Nanobody design against an archaeal RelE/ParE family toxin

The target was an archaeal toxin of the RelE/ParE family, from a type II toxin-antitoxin system, and the sequence used may be one domain of it.

Target sequence: MIDKENYVVFVSRELEINFENLKENHDLYKNILKAIETLKKDPTSGIKISKKLWPKEYIKKYKITNLWKYNLFNGWRLVYTIKSDQIKIISIIIEWFNHKSYEKRFKY

Starting nanobody (VHH): EVQLVESGGGLVQAGGSLRLSCVASGIDISSSYMAWYRQPPGNERDWVATISSFGLEYADSVKGRFTVSRDNAKNTLYLQMNSLEPEDTATYYCWDALFEIWGQGTLVTVSS

Structure prediction before any mutation:
């Protein structure tokens, strides 16, 4: 039986570097790592964001067809999109924000 | 416009080697999740190998024989195939996850 794997990646190298730099902020780094582990098991663990709320730059820059948020501690949010082929599911992390920055991006 | 173009396929004897290329235009592949797939005649596409920011992964059937790499300056993904076997005969495709696009494919035929 061929196992179907759930992958989690960052949308860009810049974002990947930003994640590695979080090691100095140990709690957020650990919380994002836990989110990644959860998404590897179940990509739909987050909350689907309604299309009318999608930032225009995500549509233009990343050609998203779905958008999800995963609640982190202290009002932080991790935002990702899910892509797939016949045998693989890939969660692509786009950004993470504190509550205030999230509201600005999504015009809450 | 985003486009992937594979090349380097051909006829090779069992035990031989080939290097496939996937040239990308309209996207920057330097940190992209990209994969090689292959479609044997009359069969479905099978996953071969993946390159991403987390590293490289290979299907068990090609592990130790195939190597993926990329040349960021040429915006090109490579598949080095060594110790080729007749069951490696297939059309090989590259795929980009973010835009969900395929190249046109390049045919590899391995003769015994």
């Amino acid at each position: 039986m061929i196992d179907k794997e759930n992958y989690v990646v960052f949308v860009s190298r810049e974002l990947e570097i930003n994640f590695e730099n979080l090691k100095e902020n140990h709690d957020l780094y650990k919380n994002i790592l836990k989110a990644i582990e959860t998404l590897k098991k179940d990509p739909t663990s987050g909350i689907k964001i309604s299309k009318k709320l999608w930032p225009k730059e995500y549509i233009k820059k990343y050609k998203i067809t779905n958008l999800w948020k995963y609640n982190l501690f202290n009002g932080w949010r991790l935002v990702y999109t899910i892509k797939s082929d016949q045998i693989k599911i890939i969660s692509i992390i786009i950004e993470w924000f504190n509550h205030k920055s999230y509201e600005k991006r999504f015009k809450y | 416009e985003v486009q992937l173009v594979e090349s380097g396929g051909g006829l090779v004897q069992a035990g031989g080697s080939l290097r496939l290329s996937c040239v990308a235009s309209g996207i920057d592949i330097s940190s992209s999740y990209m994969a090689w797939y292959r479609q044997p005649p009359g069969n479905e596409r099978d996953w071969v190998a993946t390159i991403s920011s987390f590293g490289l992964e290979y299907a068990d059937s090609v592990k130790g024989r195939f190597t993926v790499s990329r040349d960021n300056a040429k915006n090109t993904l490579y598949l080095q195939m060594n110790s080729l076997e007749p069951e490696d005969t297939a059309t090989y495709y590259c795929w980009d996850a973010l835009f969900e696009i395929w190249g046109q494919g390049t045919l590899v035929t391995v003769s015994s």

Numbering is sequential along each chain, not an antibody scheme. The target's site centred on strand residues Tyr7 to Phe10, Lys83, Ser84, Lys88, Ile90 and Ile92, with a loop at Asp85 to Ile87. Helices contributed Arg13, Glu16, Lys40, Lys61 and Tyr62.

All structures were modelled, and every verdict on binding is a prediction from those models, not a measurement. Each step changed the best design so far, the incumbent, and was compared with it.

Step 1 made Ala97Leu/Leu98Tyr in CDR3, and the model said it greatly weakened the interface. Binder Ala97 had only grazed target Lys83 and Ile90, while Leu98 had lain against target Tyr62 and Ile92, its backbone hydrogen-bonded to Lys83. The variant could not be placed with confidence. Enlarging two neighbours may have crowded the target's strands, but neither can be blamed separately.

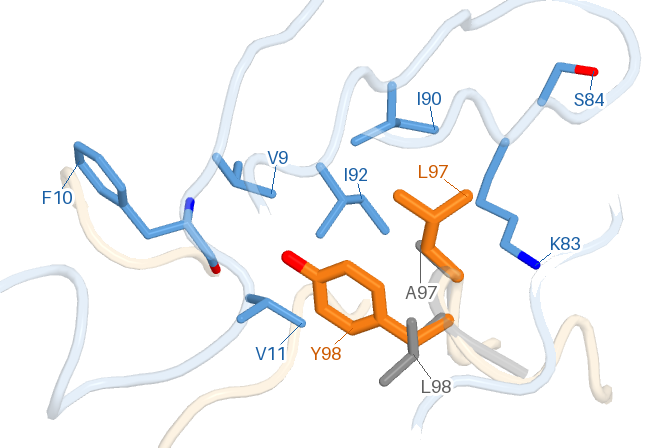
Ala97Leu/Leu98Tyr laid onto the earlier pose near target Lys83, Ile90 and Ile92, with old side chains gray, new ones orange and target residues blue. Each close-up shows one of several predicted models, with close polar atoms joined by dashes; some don't hold up in repeat predictions, and the text doesn't count them.

In step 2, the Ala97Gln variant lost much of its predicted affinity. This CDR3 substitution alone left the pose uncertain. A long polar side chain probably fitted poorly in the space beside target Lys83 and Ile90, where alanine's methyl group had sat.

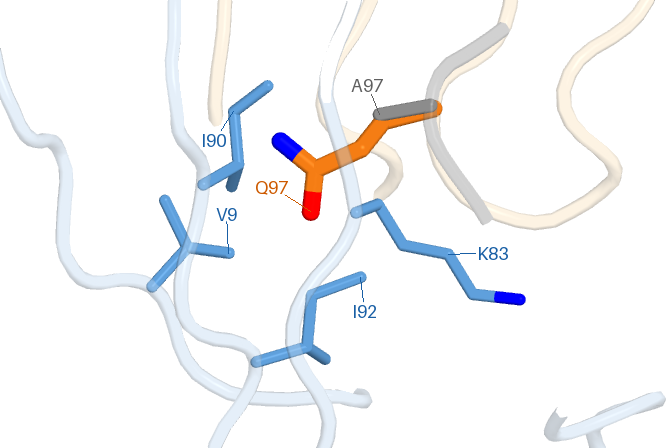
Ala97Gln laid onto the earlier pose, with target Val9, Lys83, Ile90 and Ile92.

Step 3 made Ser30Arg/Leu98Ile, and the prediction, in a word, was better. In CDR3, Ile98 kept leucine's contacts and also reached target Val11, so its branching may have suited that hydrophobic patch. In CDR1, Ser30 had made no lasting contact, and Arg30 sat near target Arg13, a pairing of like charges with no obvious benefit. Nearby, binder Asp28 came to rest on Arg13. Both substitutions were carried forward.

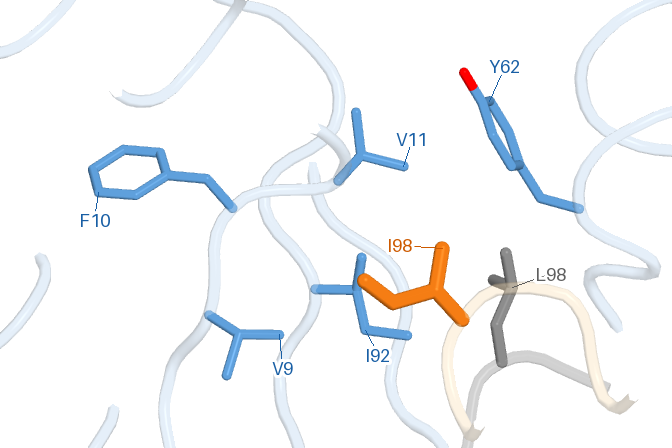
Leu98Ile with target Val9, Val11, Tyr62 and Ile92.

Step 4 made Asp28Tyr/Tyr33Ser/Phe54Tyr, which the model said weakened the interface severely. In CDR1, Asp28 had touched target Arg13, and Tyr33 had covered target Tyr7, Val9, Lys88 and Ile90. In CDR2, Phe54 had lain against target Tyr7, Val8, Val9 and Lys40. No reliable pose emerged. Losing the broad ring at 33 was a plausible cause, though it was not isolated.

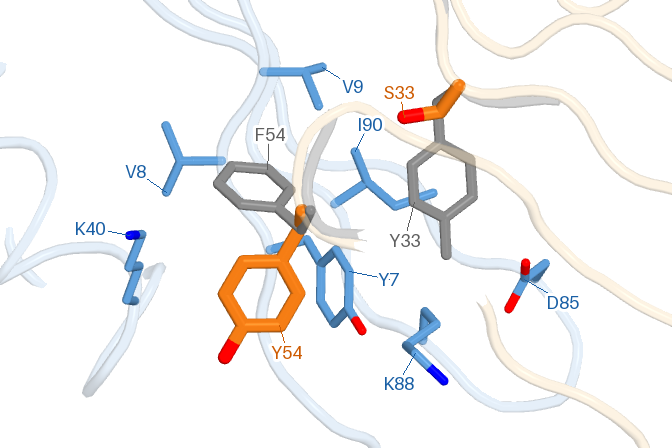
Tyr33Ser and Phe54Tyr laid onto the earlier pose, with target Tyr7, Val9, Lys40 and Ile90.

In step 5, the Ser31Arg/Thr50Phe variant was predicted to lose a great deal of affinity. Ser31 in CDR1 had touched target Arg13 and hydrogen-bonded to Glu16, while Thr50 in CDR2 had brushed target Asp85. The model found no convincing placement. Another positive charge by Arg13, or a bulky nonpolar ring by Asp85, could have been responsible.

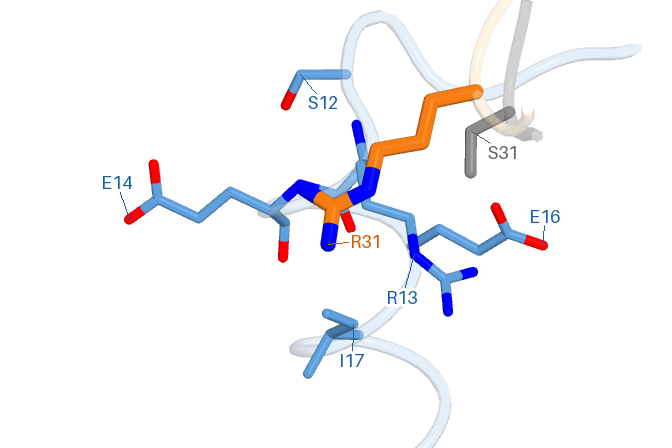
Ser31Arg laid onto the earlier pose, with target Ser12, Arg13 and Glu16.

Step 6 made Phe54Tyr alone, and the computed verdict was far better. The CDR2 ring stayed against target Tyr7, Val8 and Lys40, lost Val9, and gained a hydrogen bond to the backbone of Val8. Tyrosine's hydroxyl probably satisfied an exposed strand backbone that phenylalanine could only cover. This became the incumbent, and it suggested that the trouble in step 4 lay with the other substitutions.

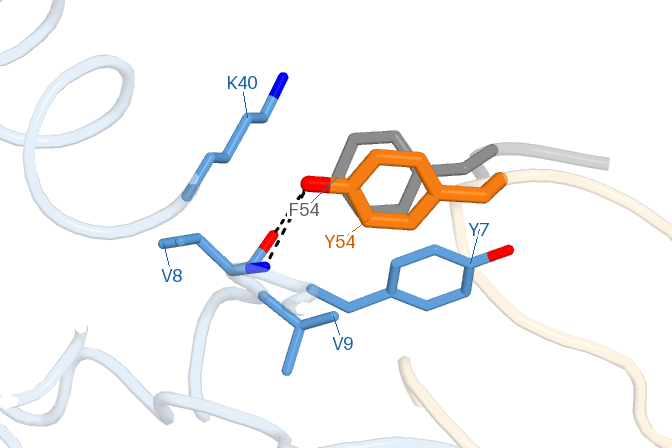
Phe54Tyr with target Tyr7, Val8, Val9 and Lys40.

Step 7 made Ser31Ile/Ser53Pro, and the model said the interface remained about as strong. Binder Ser31 had no persistent contact in this incumbent, whereas Ile31 touched target Ser12. In CDR2, Pro53 settled on target Val9, which serine had hardly reached, and binder Ile98 also met Val9. The extra packing brought no net gain, so the incumbent stayed.

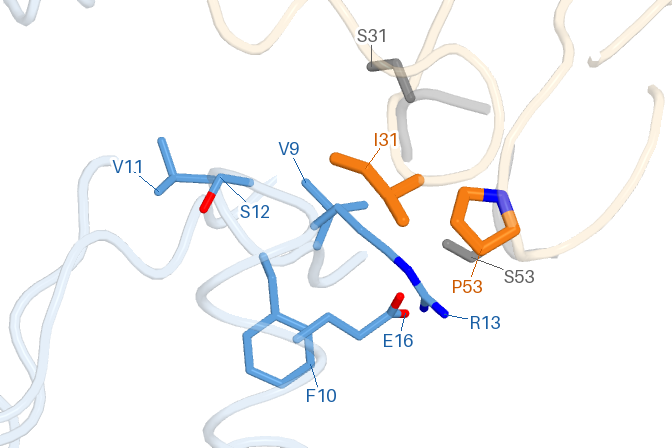
Ser31Ile/Ser53Pro, with the old binder laid onto the new pose, beside target Val9, Ser12 and Arg13.

In step 8, the Ser32His/Tyr33Ala/Ala97Leu variant showed a large drop in predicted affinity. Ser32 in CDR1 had touched target Val9 and hydrogen-bonded to the Phe10 backbone. Tyr33 had spanned target Tyr7, Asp85, Lys88 and Ile90, hydrogen-bonding to Asp85, and the Ala97 backbone had bonded to target Lys83. With all three supports altered, the pose was unresolved, and the cause could not be narrowed down.

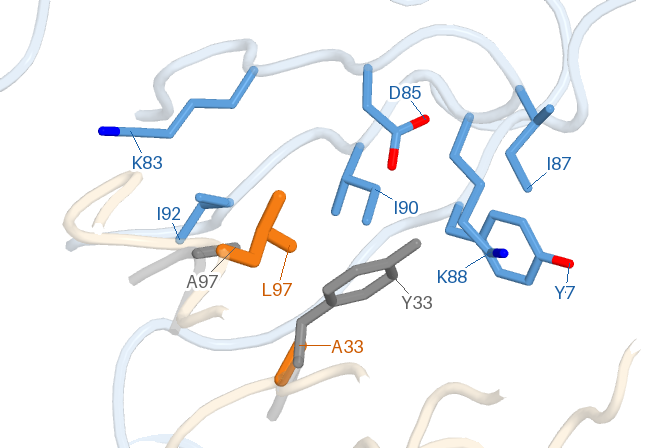
Tyr33Ala and Ala97Leu with target Tyr7, Lys83, Asp85 and Ile90.

Step 9 made Ser31Ile/Leu56Ile, for which the one-word prediction was worse. Binder Ile31 lay against target Ser12 and Arg13, where serine had made no regular contact. Position 56 in CDR2 stayed clear of the target with either side chain. These contacts did not explain the loss.

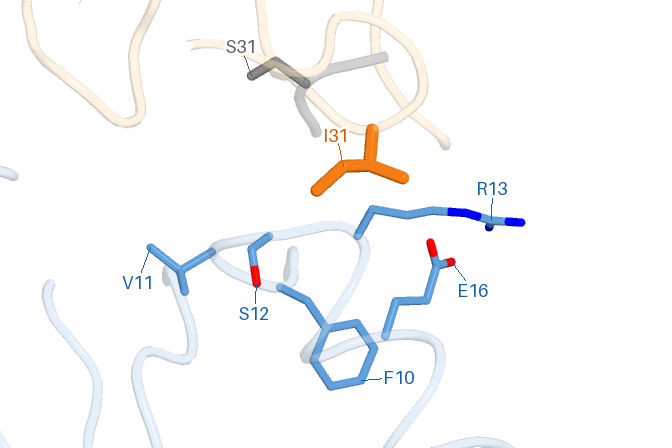
Ser31Ile with target Ser12, Arg13 and Glu16.

Step 10 made Tyr54Arg/Ile98Leu, and the model said it weakened the interface sharply. Binder Arg54 gave up tyrosine's packing and its bond to the target's Val8 backbone, and put a positive charge near target Lys40. Binder Tyr33 also lost hold of target Asp85. Leu98 kept the same partners as isoleucine, so position 54 was the likelier cause.

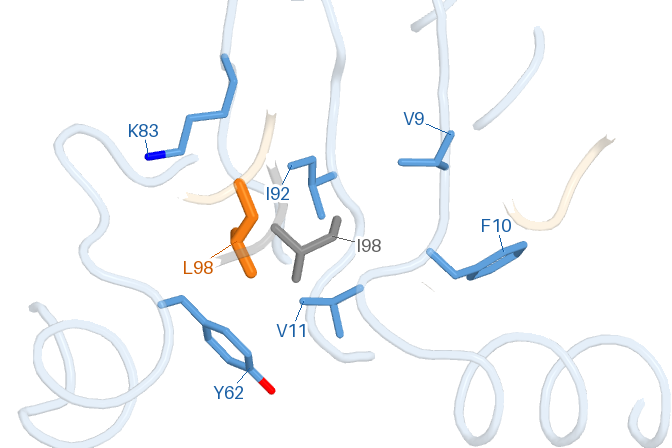
Ile98Leu with target Val11, Tyr62, Lys83 and Ile92.

In step 11, the Ser31Ile variant lost predicted affinity. Binder Ile31 again touched target Ser12 and Arg13, so added contact was not necessarily useful. A hydrocarbon side chain may gain little on so polar a surface. This substitution could account for step 9 by itself, and it implied that Pro53 had offset a cost in step 7.

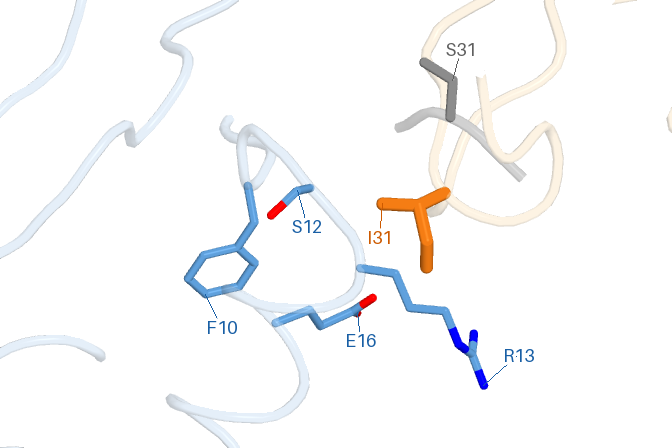
Ser31Ile with target Phe10, Ser12, Arg13 and Glu16.

Step 12 made Ser52Phe, and the modelled result was far worse. In CDR2, serine had just reached target Tyr7. Phenylalanine pressed against it, but framework Trp47 lost its packing on target Gln86. The ring may have been too large for the gap and shifted the binder against the target's loop.

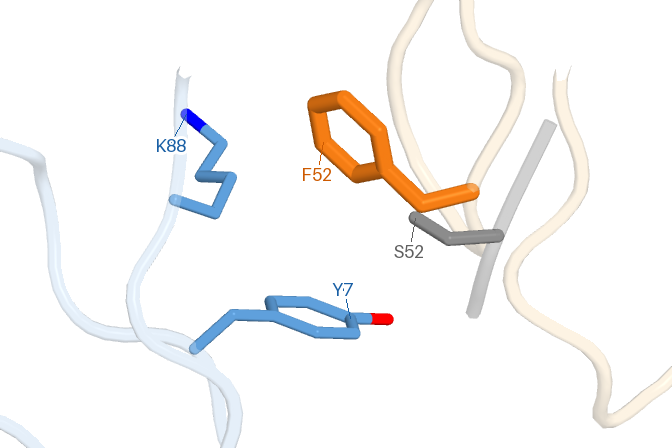
Ser52Phe with target Tyr7 and Lys88.

Step 13 made Tyr33Trp, which the model said weakened the interface. The larger CDR1 ring kept tyrosine's partners, including the hydrogen bond to target Asp85, and added Val9, while binder Thr50 also bonded to Asp85. However, framework Arg45 and Trp47 lost their backbone hydrogen bonds to target Gln86, and Trp47 left Ile87. The local gains apparently came at the framework's expense.

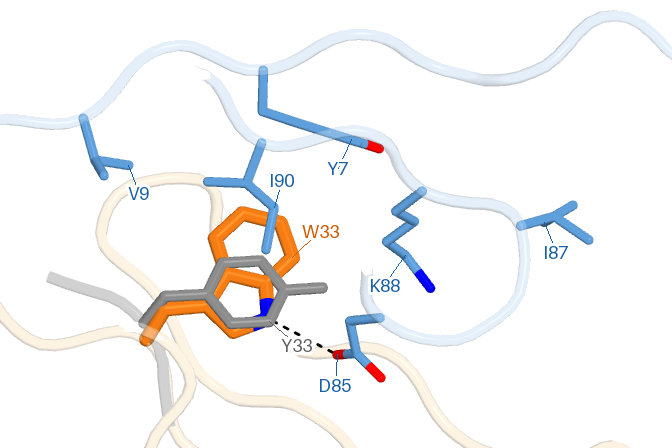
Tyr33Trp with target Tyr7, Val9, Asp85, Ile87 and Ile90.

In step 14, the Tyr33Phe/Glu57Arg/Ala97Leu variant was computed to bind much more weakly. Lacking a hydroxyl, binder Phe33 lost target Asp85. In CDR2, Glu57 had hydrogen-bonded to target Tyr7 and formed a salt bridge with Lys88, while lying near the like charge of target Glu5; Arg57 paired with Glu5 instead. Leu97 fitted against target Lys83 and Ile90 but lost the backbone bond to Lys83. Framework contacts with target Gln86 also fell away, and no single substitution could be blamed.

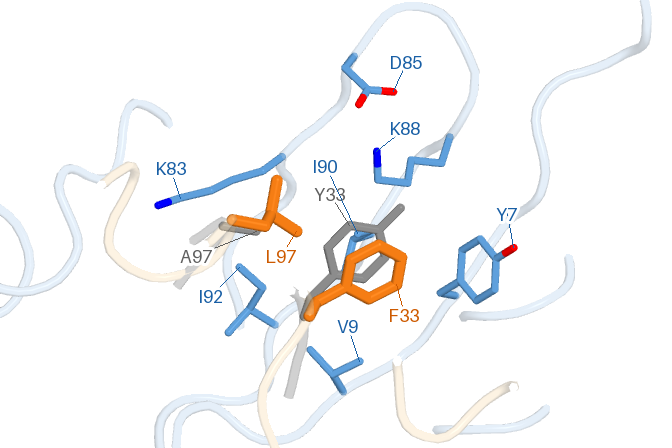
Tyr33Phe and Ala97Leu with target Tyr7, Lys83, Asp85 and Ile90.

Step 15 made Ser31Ile/Ser53Pro/Glu57Leu, and the prediction came out better. Binder Ile31 touched target Ser12 and Arg13, and Pro53 rested on target Val9. Leu57 only skimmed target Tyr7, Ile87 and Lys88, while binder Ser52 closed on Tyr7 and framework Tyr37 on target Asp85. Since step 7 had been neutral with the other two substitutions, Glu57Leu made the difference in this setting. Removing the charge near target Glu5 may have outweighed the lost salt bridge and hydrogen bond. All three were carried forward.

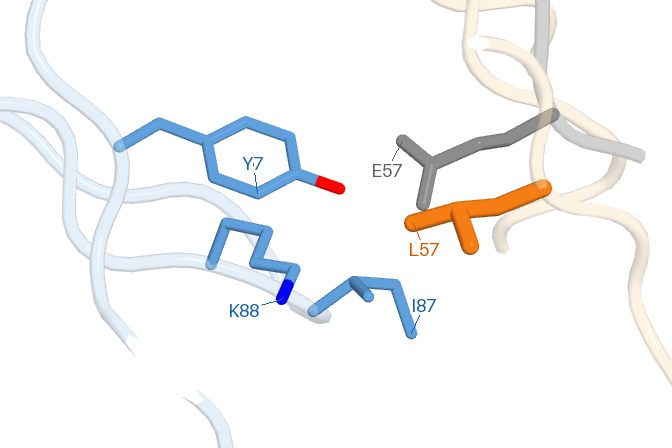
Glu57Leu with target Tyr7, Ile87 and Lys88.

Step 16 made Arg30Leu, and the model said it left the interface essentially intact. Leucine removed the like-charge pairing with target Arg13 but made no lasting contact itself. Position 30 in CDR1 seemed to matter little, which pointed to Ile98 as the likelier source of the gain in step 3. The incumbent stayed.

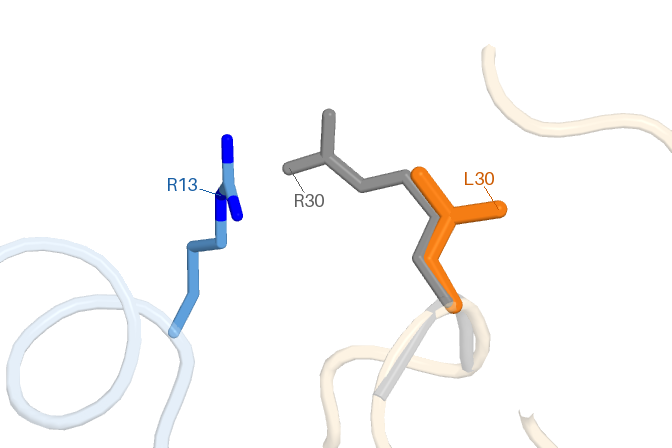
Arg30Leu with target Arg13.

The best design came from step 15 and carried Ser30Arg/Ser31Ile/Ser53Pro/Phe54Tyr/Glu57Leu/Leu98Ile. Its interface was modelled with confidence, and it was predicted to bind far better than the start.

Final sequence: EVQLVESGGGLVQAGGSLRLSCVASGIDIRISYMAWYRQPPGNERDWVATISPYGLLYADSVKGRFTVSRDNAKNTLYLQMNSLEPEDTATYYCWDAIFEIWGQGTLVTVSS

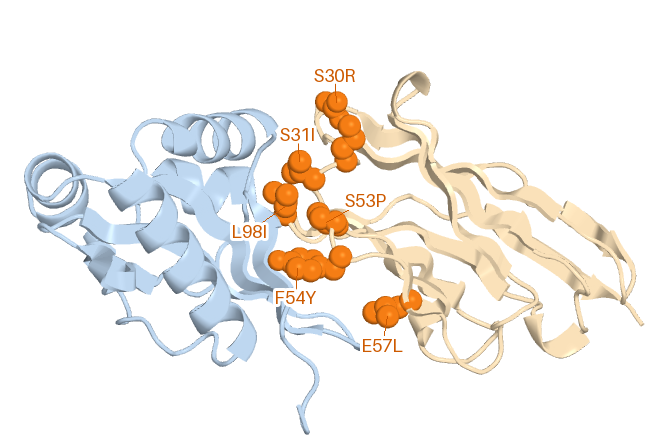
The whole final complex, with the target pale blue, the binder pale orange and side chains differing from the start as orange spheres.

Overall, the predictions favored a binder that covered the target's strands and met their polar edges with hydrogen bonds. At binder position 54 they favored tyrosine, bonded to the target's Val8 backbone. At 33 they also favored tyrosine, spanning target Tyr7, Lys88 and Ile90 and bonding to Asp85. Position 98 suited a branched aliphatic residue, probably isoleucine, against target Val9, Val11, Tyr62 and Ile92. Alongside Ile31 and Pro53, uncharged leucine was preferred to glutamate at 57. Framework Tyr37, Arg45 and Trp47 held the target's Asp85 to Ile87 loop, while the backbones of binder 97 and 98 and the Glu100 side chain engaged target Lys83.

The predictions favored keeping binder positions 52 and 97 small. They went against enlarging or shrinking Tyr33 and against a positive charge near target Lys40, although the last two were seen only in combinations. Isoleucine at 31 was unfavorable alone despite being in the best design, and extra packing repeatedly failed to pay when it cost the framework its hold on target Gln86.